Mutating an antibody against SETMAR

Our target is the histone-lysine N-methyltransferase SETMAR: MSESNIEIRYILKFYYKKGKNATQAAKKICDVYGPNAVSVRVAQNWFKRFQSGNFDVKDEPRSGRPVTDKVVVDAILEKIEQDRRISSYDIAEELGIDHKTVLTHLKKSWIYKKAW

We start from this antibody Fv, with heavy (HC) and light (LC) chains each numbered sequentially: VH: EVQLEESGGGLVTPGGSLRLSCAASGYSSSSRSMSWVRQTPEKRLEWVAFIKGRSRTTSYPDTVKGRFTISRDDAKNTLYLQMSSLQSEDTAMYYCTRWAILRENYWGRGTTLTVSS VL: QAVVTQESALTTSPGETVTLTCRSSTGAITKSNFANWVQEKPDHLFTGLIGAYGYRLAGVPVRFSGSLIGGKAALTITGAQTEDEAIYFCALILRHYTVFGGGTKLTVL

The two are predicted to dock like this:
């Protein structure tokens, strides 16, 4: 599974949590990543999963990655949503995780922010 | 492994003062938040003090604000709770905690404070 | 002044599945409240179980799981064991304060 496919799935989750619909999310992703980056149909399928409470974008049947990565990303995104000026050091301290781990996920969040 | 050990509890008369200490061992980081939590004789848990590791920002519930002061000495890896104007309602087992909302929730064994005549 | 309410006591049997709940007086519990679960065993032994988002802390048996259901936080023990007899507290972050529930005494007979 390519990193760009997983990246797009995290961006779809971000837009879902921000209250966008699948068509809006697909359009914004394609504006940044190119017109074929994601179809509305694929975005709709992911949004249906999110609506059912399934936010697992990494482990869709073919991944053996730890569940903890999903939980950590969700917690970091929540802290940023609550305070957009929060520092990576503050996130690490409040969540009780390594600063390096936060920095890794902030790189992904920066990418998500640009796709916004 | 983080280990926390409280000390300094005892018997105090109303209006008195006492300082609790919490020795931390294991991998220590001054970047970690620490708290004091107490369990009353009725078995209720109450947060009473919080201190950030980096900024040293402190916070307290209204029930103890102005009477309790949390502090830390990172060179000694020790957390303190200075208590004054103690009342009977402050009688409890006091716990030092290293608690982060996602991945860390460490508690000490506790130290008992009794406030009575 | 938020109140966090839990069942005062629950009884189960070894091998059964039991769910403990936690409710806030201020409204539905969401992911923004970072529900946590702590276990108290005899001689004042407090152990963290579940962090925010259902994160199972290190060393905690897999039979313990946390979730948000119907506006409440829930701790589920799948296949309860006799050593699970304990008092269980939920804790919520409400703005900048930690607020504990009253605790649920779980009996395993």
């Amino acid at each position: 599974m390519s990193e760009s496919n997983i990246e797009i799935r995290y961006i779809l989750k971000f837009y879902y949590k921000k209250g966008k619909n699948a068509t809006q999310a697909a359009k914004k992703i394609c504006d940044v990543y190119g017109p074929n980056a994601v179809s509305v149909r694929v975005a709709q399928n992911w949004f249906k999963r999110f609506q059912s409470g399934n936010f697992d974008v990494k482990d869709e049947p073919r991944s053996g990655r730890p569940v903890t990565d999903k939980v950590v990303v969700d917690a970091i995104l929540e802290k940023i949503e609550q305070d957009r000026r929060i520092s990576s050091y503050d996130i690490a301290e409040e969540l009780g995780i390594d600063h390096k781990t936060v920095l890794t996920h902030l790189k992904k969040s920066w990418i998500y922010k640009k796709a916004w | 492994e983080v280990q926390l050990e409280e000390s300094g509890g005892g018997l105090v008369t109303p209006g008195g003062s006492l300082r609790l200490s919490c020795a931390a061992s294991g991998y220590s980081s001054s970047s970690r938040s620490m708290s004091w939590v107490r369990q009353t004789p009725e078995k209720r848990l109450e947060w009473v003090a919080f201190i950030k590791g980096r900024s040293r920002t402190t916070s307290y519930p209204d029930t103890v604000k102005g009477r309790f002061t949390i502090s830390r000495d990172d060179a000694k890896n020790t957390l303190y709770l200075q208590m004054s104007s103690l009342q009977s309602e402050d009688t409890a087992m006091y716990y030092c905690t290293r608690w982060a909302i996602l991945r860390e929730n460490y508690w000490g064994r506790g130290t008992t404070l009794t406030v009575s005549s | 002044q938020a109140v966090v309410t839990q069942e005062s006591a629950l009884t189960t049997s070894p091998g059964e599945t039991v769910t403990l709940t936690c409710r806030s007086s201020t409204g539905a519990i969401t992911k923004s409240n970072f529900a946590n679960w702590v276990q108290e065993k005899p001689d004042h032994l407090f152990t963290g179980l579940i962090g925010a988002y259902g994160y199972r802390l290190a060393g905690v048996p897999v039979r313990f799981s946390g979730s948000l259901i119907g506006g409440k936080a829930a701790l589920t023990i799948t296949g309860a064991q006799t050593e699970d007899e304990a008092i269980y507290f939920c804790a919520l972050i409400l703005r900048h304060y930690t607020v504990f529930g009253g605790g649920t005494k779980l009996t395993v007979l």

Every structure and every effect on binding I describe is a computer prediction, not a measurement.

Mutant 1. We begin with HC I101R, in CDR-H3. The isoleucine rests against target Leu95, and its backbone hydrogen-bonds to that of target Glu94. In a word, the prediction is worse. The mutant cannot be placed reliably, so I can only suspect that this spot prefers a hydrophobic side chain. The starting design remains our template, the best so far.

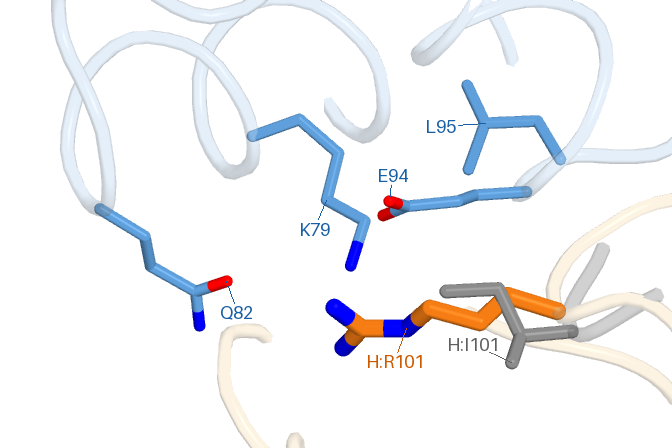
HC I101R overlaid on the template's pose near target Glu94 and Leu95, with the old side chain gray, the new orange and target residues blue. The close-ups each come from a single predicted structure, whose polar contacts are dashed; the discussion ignores those that don't recur across predictions.

Mutant 2. LC S32Q lengthens a CDR-L1 serine that hydrogen-bonds to target Glu78. It probably makes no difference to predicted binding. Glutamine, also polar, makes the same bond, and we keep the template.

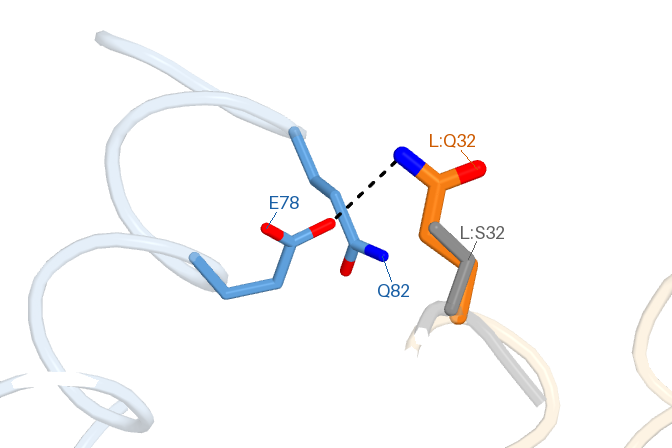
LC S32Q beside target Glu78 and Gln82.

Mutant 3. HC R103T replaces a CDR-H3 arginine that leans on target Ile97 and pairs backbones with target Leu95. Computationally, this mutant binds more favorably than the template, and replaces it. Threonine keeps the pairing, settles against target Gly96 and adds hydrogen bonds to the backbone of target Leu95 and Gly96. Its short, hydroxyl-bearing side chain seems suited to this exposed main chain.

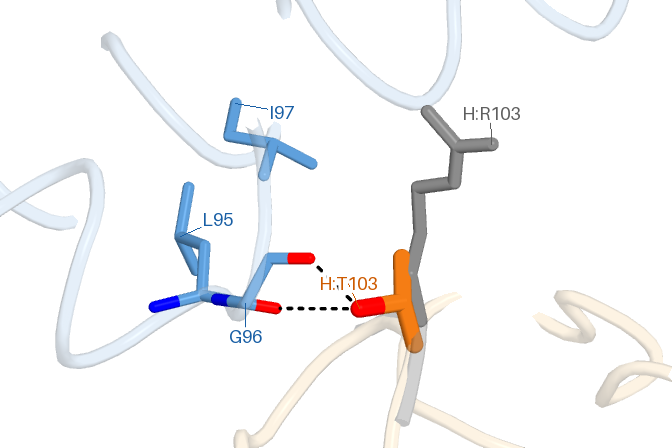
HC R103T with target Leu95, Gly96 and Ile97.

Mutant 4. Now we combine HC S31T and HC L102Y. The CDR-H1 serine grazes target Glu93, while the CDR-H3 leucine contacts target Val72 and Leu95, pairing backbones with the latter. With both mutations, predicted binding falls far below the template's. No reliable pose emerges. Tyrosine may be too bulky for that hydrophobic patch, but we cannot separate the mutations, and both are dropped.

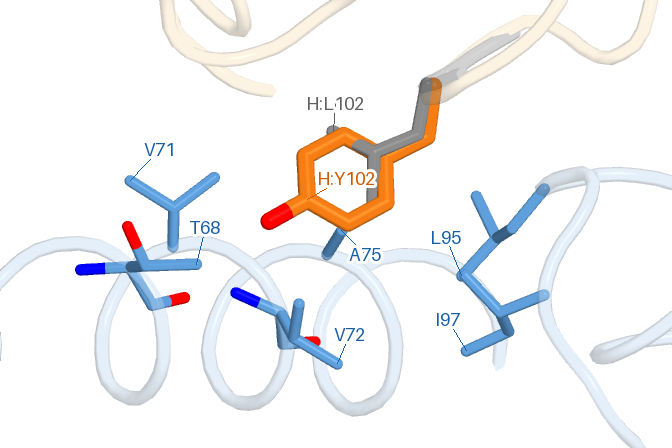
HC L102Y overlaid on the template's pose, among target Val72, Ala75 and Leu95.

Mutant 5. HC R32I changes a CDR-H1 arginine lying against target Gly96. Here we note that expected binding is about the same. The pose shifts, and isoleucine only skims target Glu93 and Gly96. HC Ile101 gains contact with target Glu94 while HC Thr103 loses its backbone pairing, perhaps an even trade. The template stands.

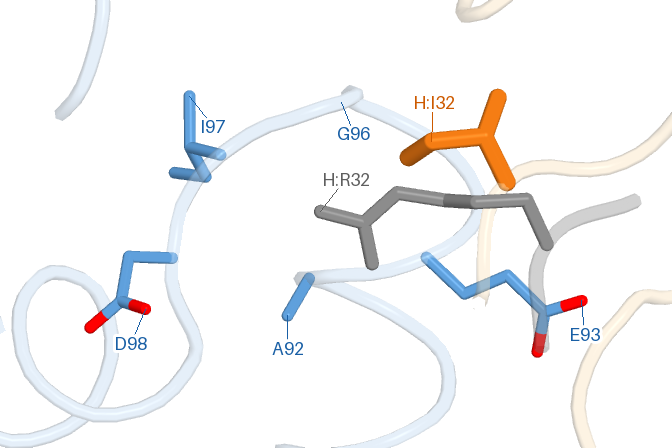
HC R32I near target Glu93 and Gly96.

Mutant 6. LC S32G removes a serine that now touches target Glu78 and bonds through its backbone to target Gln82. My one-word summary of the prediction is neutral. Glycine keeps that backbone bond in a shifted pose, suggesting that the side chain is dispensable. We retain serine.

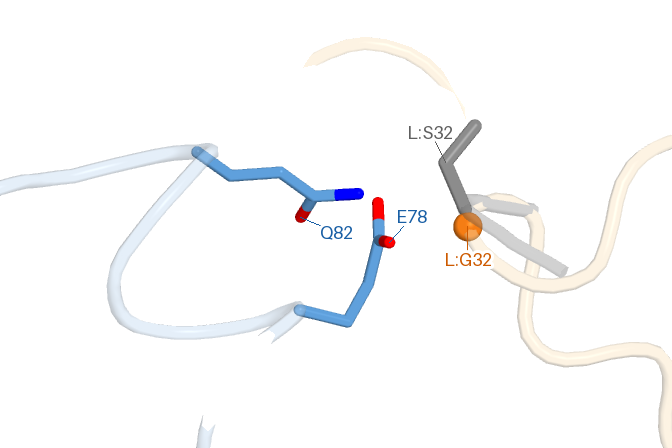
LC S32G beside target Glu78 and Gln82.

Mutant 7. LC Y53K replaces a CDR-L2 tyrosine lying across the target helix at Val71, Asp74 and Ala75. The mutation probably leaves modelled binding unchanged. Lysine covers the same residues, so the ring appears unnecessary. It also forms a salt bridge to target Glu78, without evident benefit, and is not carried forward.

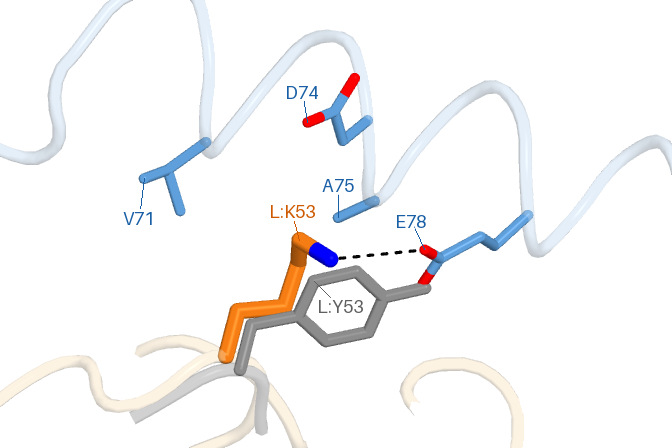
LC Y53K with target Val71, Asp74, Ala75 and Glu78.

Mutant 8. Next come HC S31G and LC H96Y. The serine brushes target Glu93, and the CDR-L3 histidine has no consistent contact. Computed binding compares favorably with the template's, so both mutations stay. Glycine merely grazes target Glu93, and tyrosine target Glu94, but the pose moves and HC Lys52 gains a salt bridge to target Glu93. The benefit may be indirect, and I cannot assign it to either mutation.

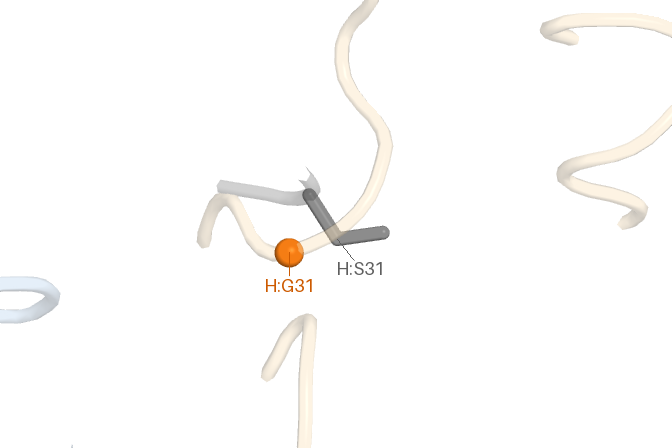
HC S31G, with no target residue close enough to draw.

Mutant 9. HC G31K puts lysine in place of that glycine, on the fringe of target Glu93. With it, the predicted binder likely sits alongside the template, which we keep. Despite its opposite charge, lysine hardly engages the glutamate, which may be why little changes.

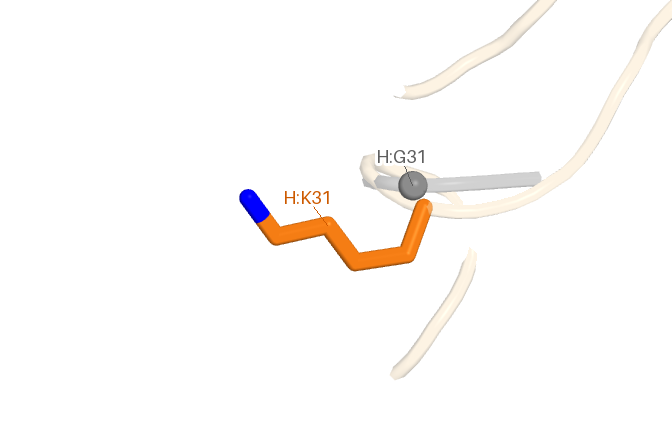
HC G31K, with no target residue near enough to show.

Mutant 10. LC S32D revisits the serine contacting target Glu78 and Gln82. Note that this mutant is expected to bind worse. The pose shifts, with aspartate's negative charge close to target Glu78. Since glutamine and glycine are both tolerated, repulsion is a likelier cause than size. Serine stays.

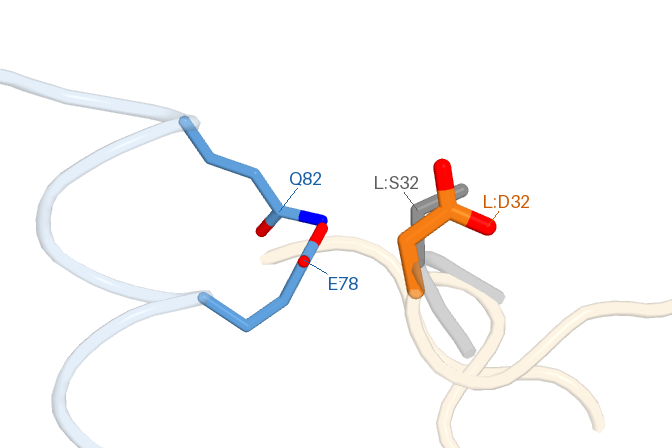
LC S32D beside target Glu78 and Gln82.

Mutant 11. HC T103Y replaces the threonine that hydrogen-bonds to the backbone of target Leu95 and Gly96. If I had to sum up the prediction in a word, it'd be worse. Tyrosine lies against target Ile97 in an altered pose, without those bonds. Its hydroxyl presumably sits too far out to substitute, so we keep threonine.

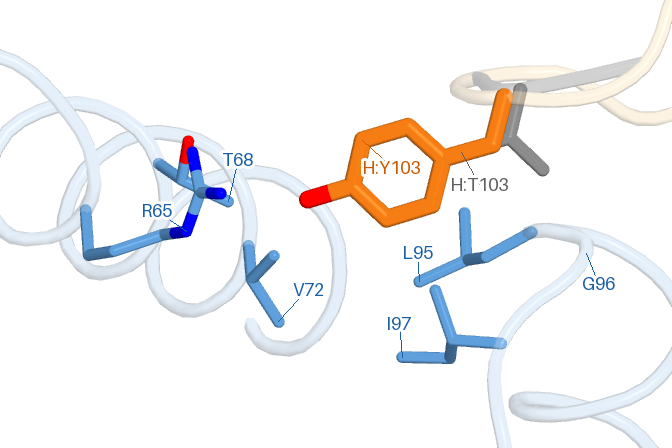
HC T103Y near target Leu95, Gly96 and Ile97.

Mutant 12. HC A100Y enlarges a CDR-H3 alanine that lightly touches the target from Glu93 to Gly96. This probably impairs binding, and the predicted loss is large. Tyrosine presses on target Glu93, Leu95 and Gly96, but the pose moves: HC Lys52 loses its bridge to target Glu93, and HC Thr103 its bonds to target Leu95. The ring seems to act as a wedge, and we discard it.

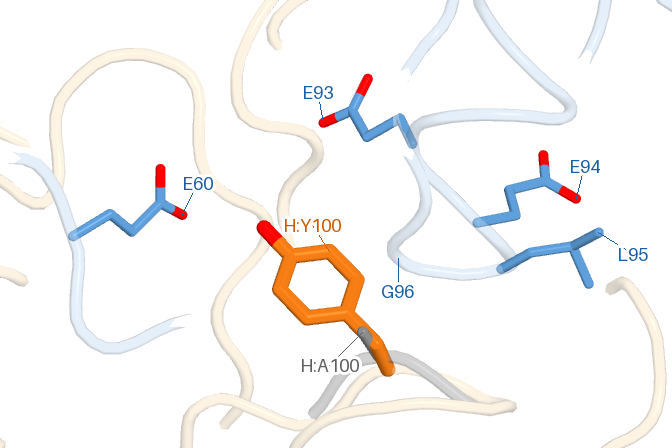
HC A100Y against target Glu93, Leu95 and Gly96.

Mutant 13. HC W99M changes a CDR-H3 tryptophan with no lasting target contact. Computationally, the mutant binds better and becomes our template. Methionine makes no lasting contact either, but the antibody resettles. HC Arg98 bonds to the backbone of target Glu93, and HC Ile101 reaches target Lys79. Meanwhile, HC Ser33 and HC Thr103 lose side-chain hydrogen bonds to target Glu93 and Leu95, respectively. Perhaps a slimmer residue lets the loop seat better, though these mixed changes don't establish why.

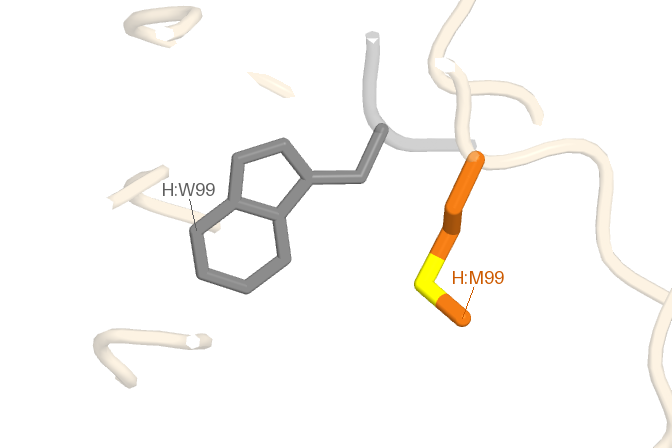
HC W99M, with no target residue within drawing distance.

Mutant 14. HC G31S and HC T103R restore two starting residues. The glycine skims target Glu93, and the threonine bonds to the backbone of target Leu95 and Gly96. With this pair, predicted binding is level with the template's, so neither is adopted. Serine remains peripheral, while arginine keeps the backbone pairing and regains target Ile97. Threonine's advantage may depend on context, since it has already lost one hydrogen bond in this template.

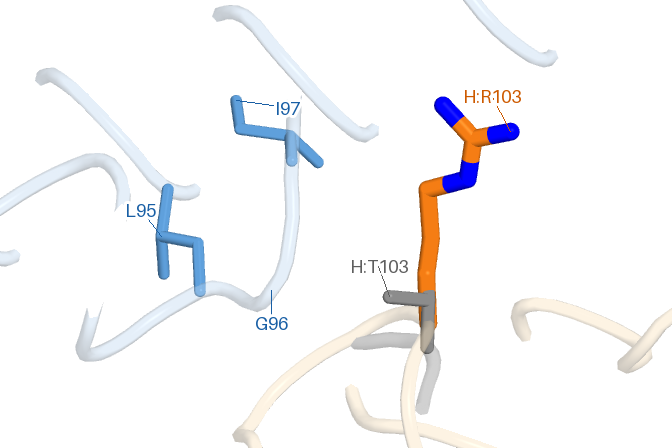
HC T103R with target Leu95, Gly96 and Ile97.

Mutant 15. HC L102I reshapes the leucine nestled among target Val71, Val72, Ala75 and Leu95. Going by the prediction, this plausibly binds better, and it becomes the template. Isoleucine keeps the contact and backbone bond with target Leu95 but trades the helix contacts for target Val67. Elsewhere, LC Arg95 meets target Asp83 and LC Phe34 leaves target Gln82. With size and hydrophobicity conserved, I suspect the different branching fits better.

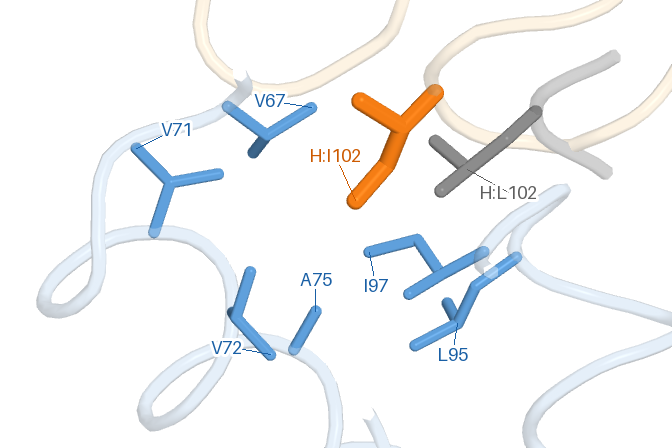
HC L102I among target Val67, Val71, Val72, Ala75 and Leu95.

Mutant 16. HC G31F and HC R32A alter neighbors that scarcely reach target Glu93. In a word, the predicted effect is neutral. Both replacements stay just as marginal, although HC Ser33 recovers its side-chain bond to that glutamate as the pose shifts. These positions appear permissive, and the template is unchanged.

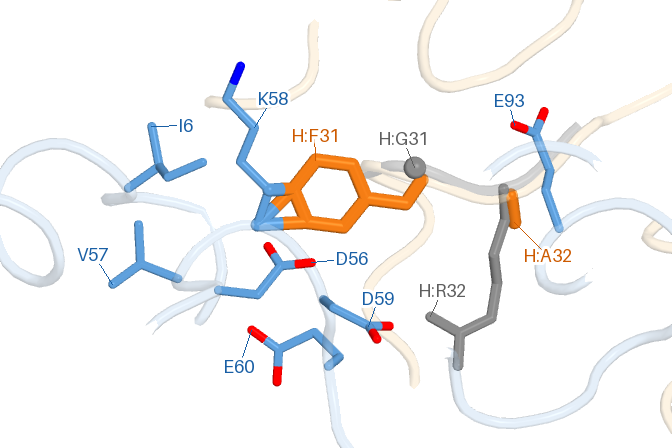
HC G31F and HC R32A, with target residues including Asp56 through Glu60 and Glu93.

Our best design is mutant 15, predicted to bind far better than the start. It carries HC S31G, W99M, L102I and R103T, plus LC H96Y: VH: EVQLEESGGGLVTPGGSLRLSCAASGYSSSGRSMSWVRQTPEKRLEWVAFIKGRSRTTSYPDTVKGRFTISRDDAKNTLYLQMSSLQSEDTAMYYCTRMAIITENYWGRGTTLTVSS VL: QAVVTQESALTTSPGETVTLTCRSSTGAITKSNFANWVQEKPDHLFTGLIGAYGYRLAGVPVRFSGSLIGGKAALTITGAQTEDEAIYFCALILRYYTVFGGGTKLTVL

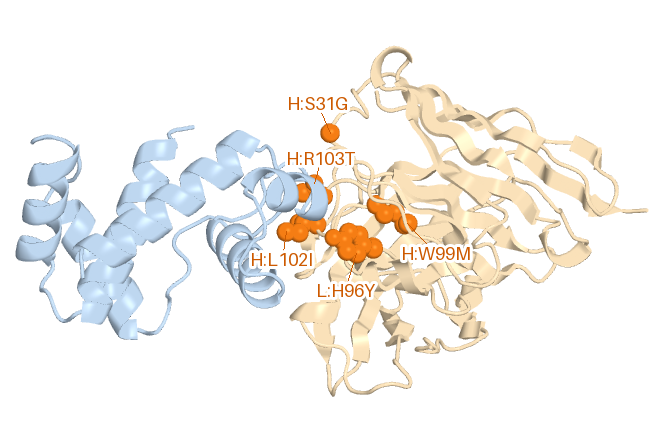
The final complex, with the target pale blue, the binder pale orange and side chains that differ from the start as orange spheres.

So what does SETMAR want? The predictions favor a CDR-H3 that hydrogen-bonds along the target backbone from Glu93 to Gly96 and covers target Leu95 with aliphatic side chains. That means isoleucines at HC 101 and 102, supported by a small residue at HC 100, methionine over tryptophan at HC 99, and threonine at HC 103, where arginine can also serve in some contexts.

Around that loop, the favored design meets target Asp83, Asp90, Glu93 and Glu94 with the positive charges of HC Lys52 and LC Arg95. LC Phe34 and LC Tyr53 cover the target helix, though lysine does as well at LC 53. HC 31 and 32 tolerate variety. The predictions argue against tyrosine at HC 100, HC 103 and possibly HC 102, arginine at HC 101, and a negative charge at LC 32, next to target Glu78.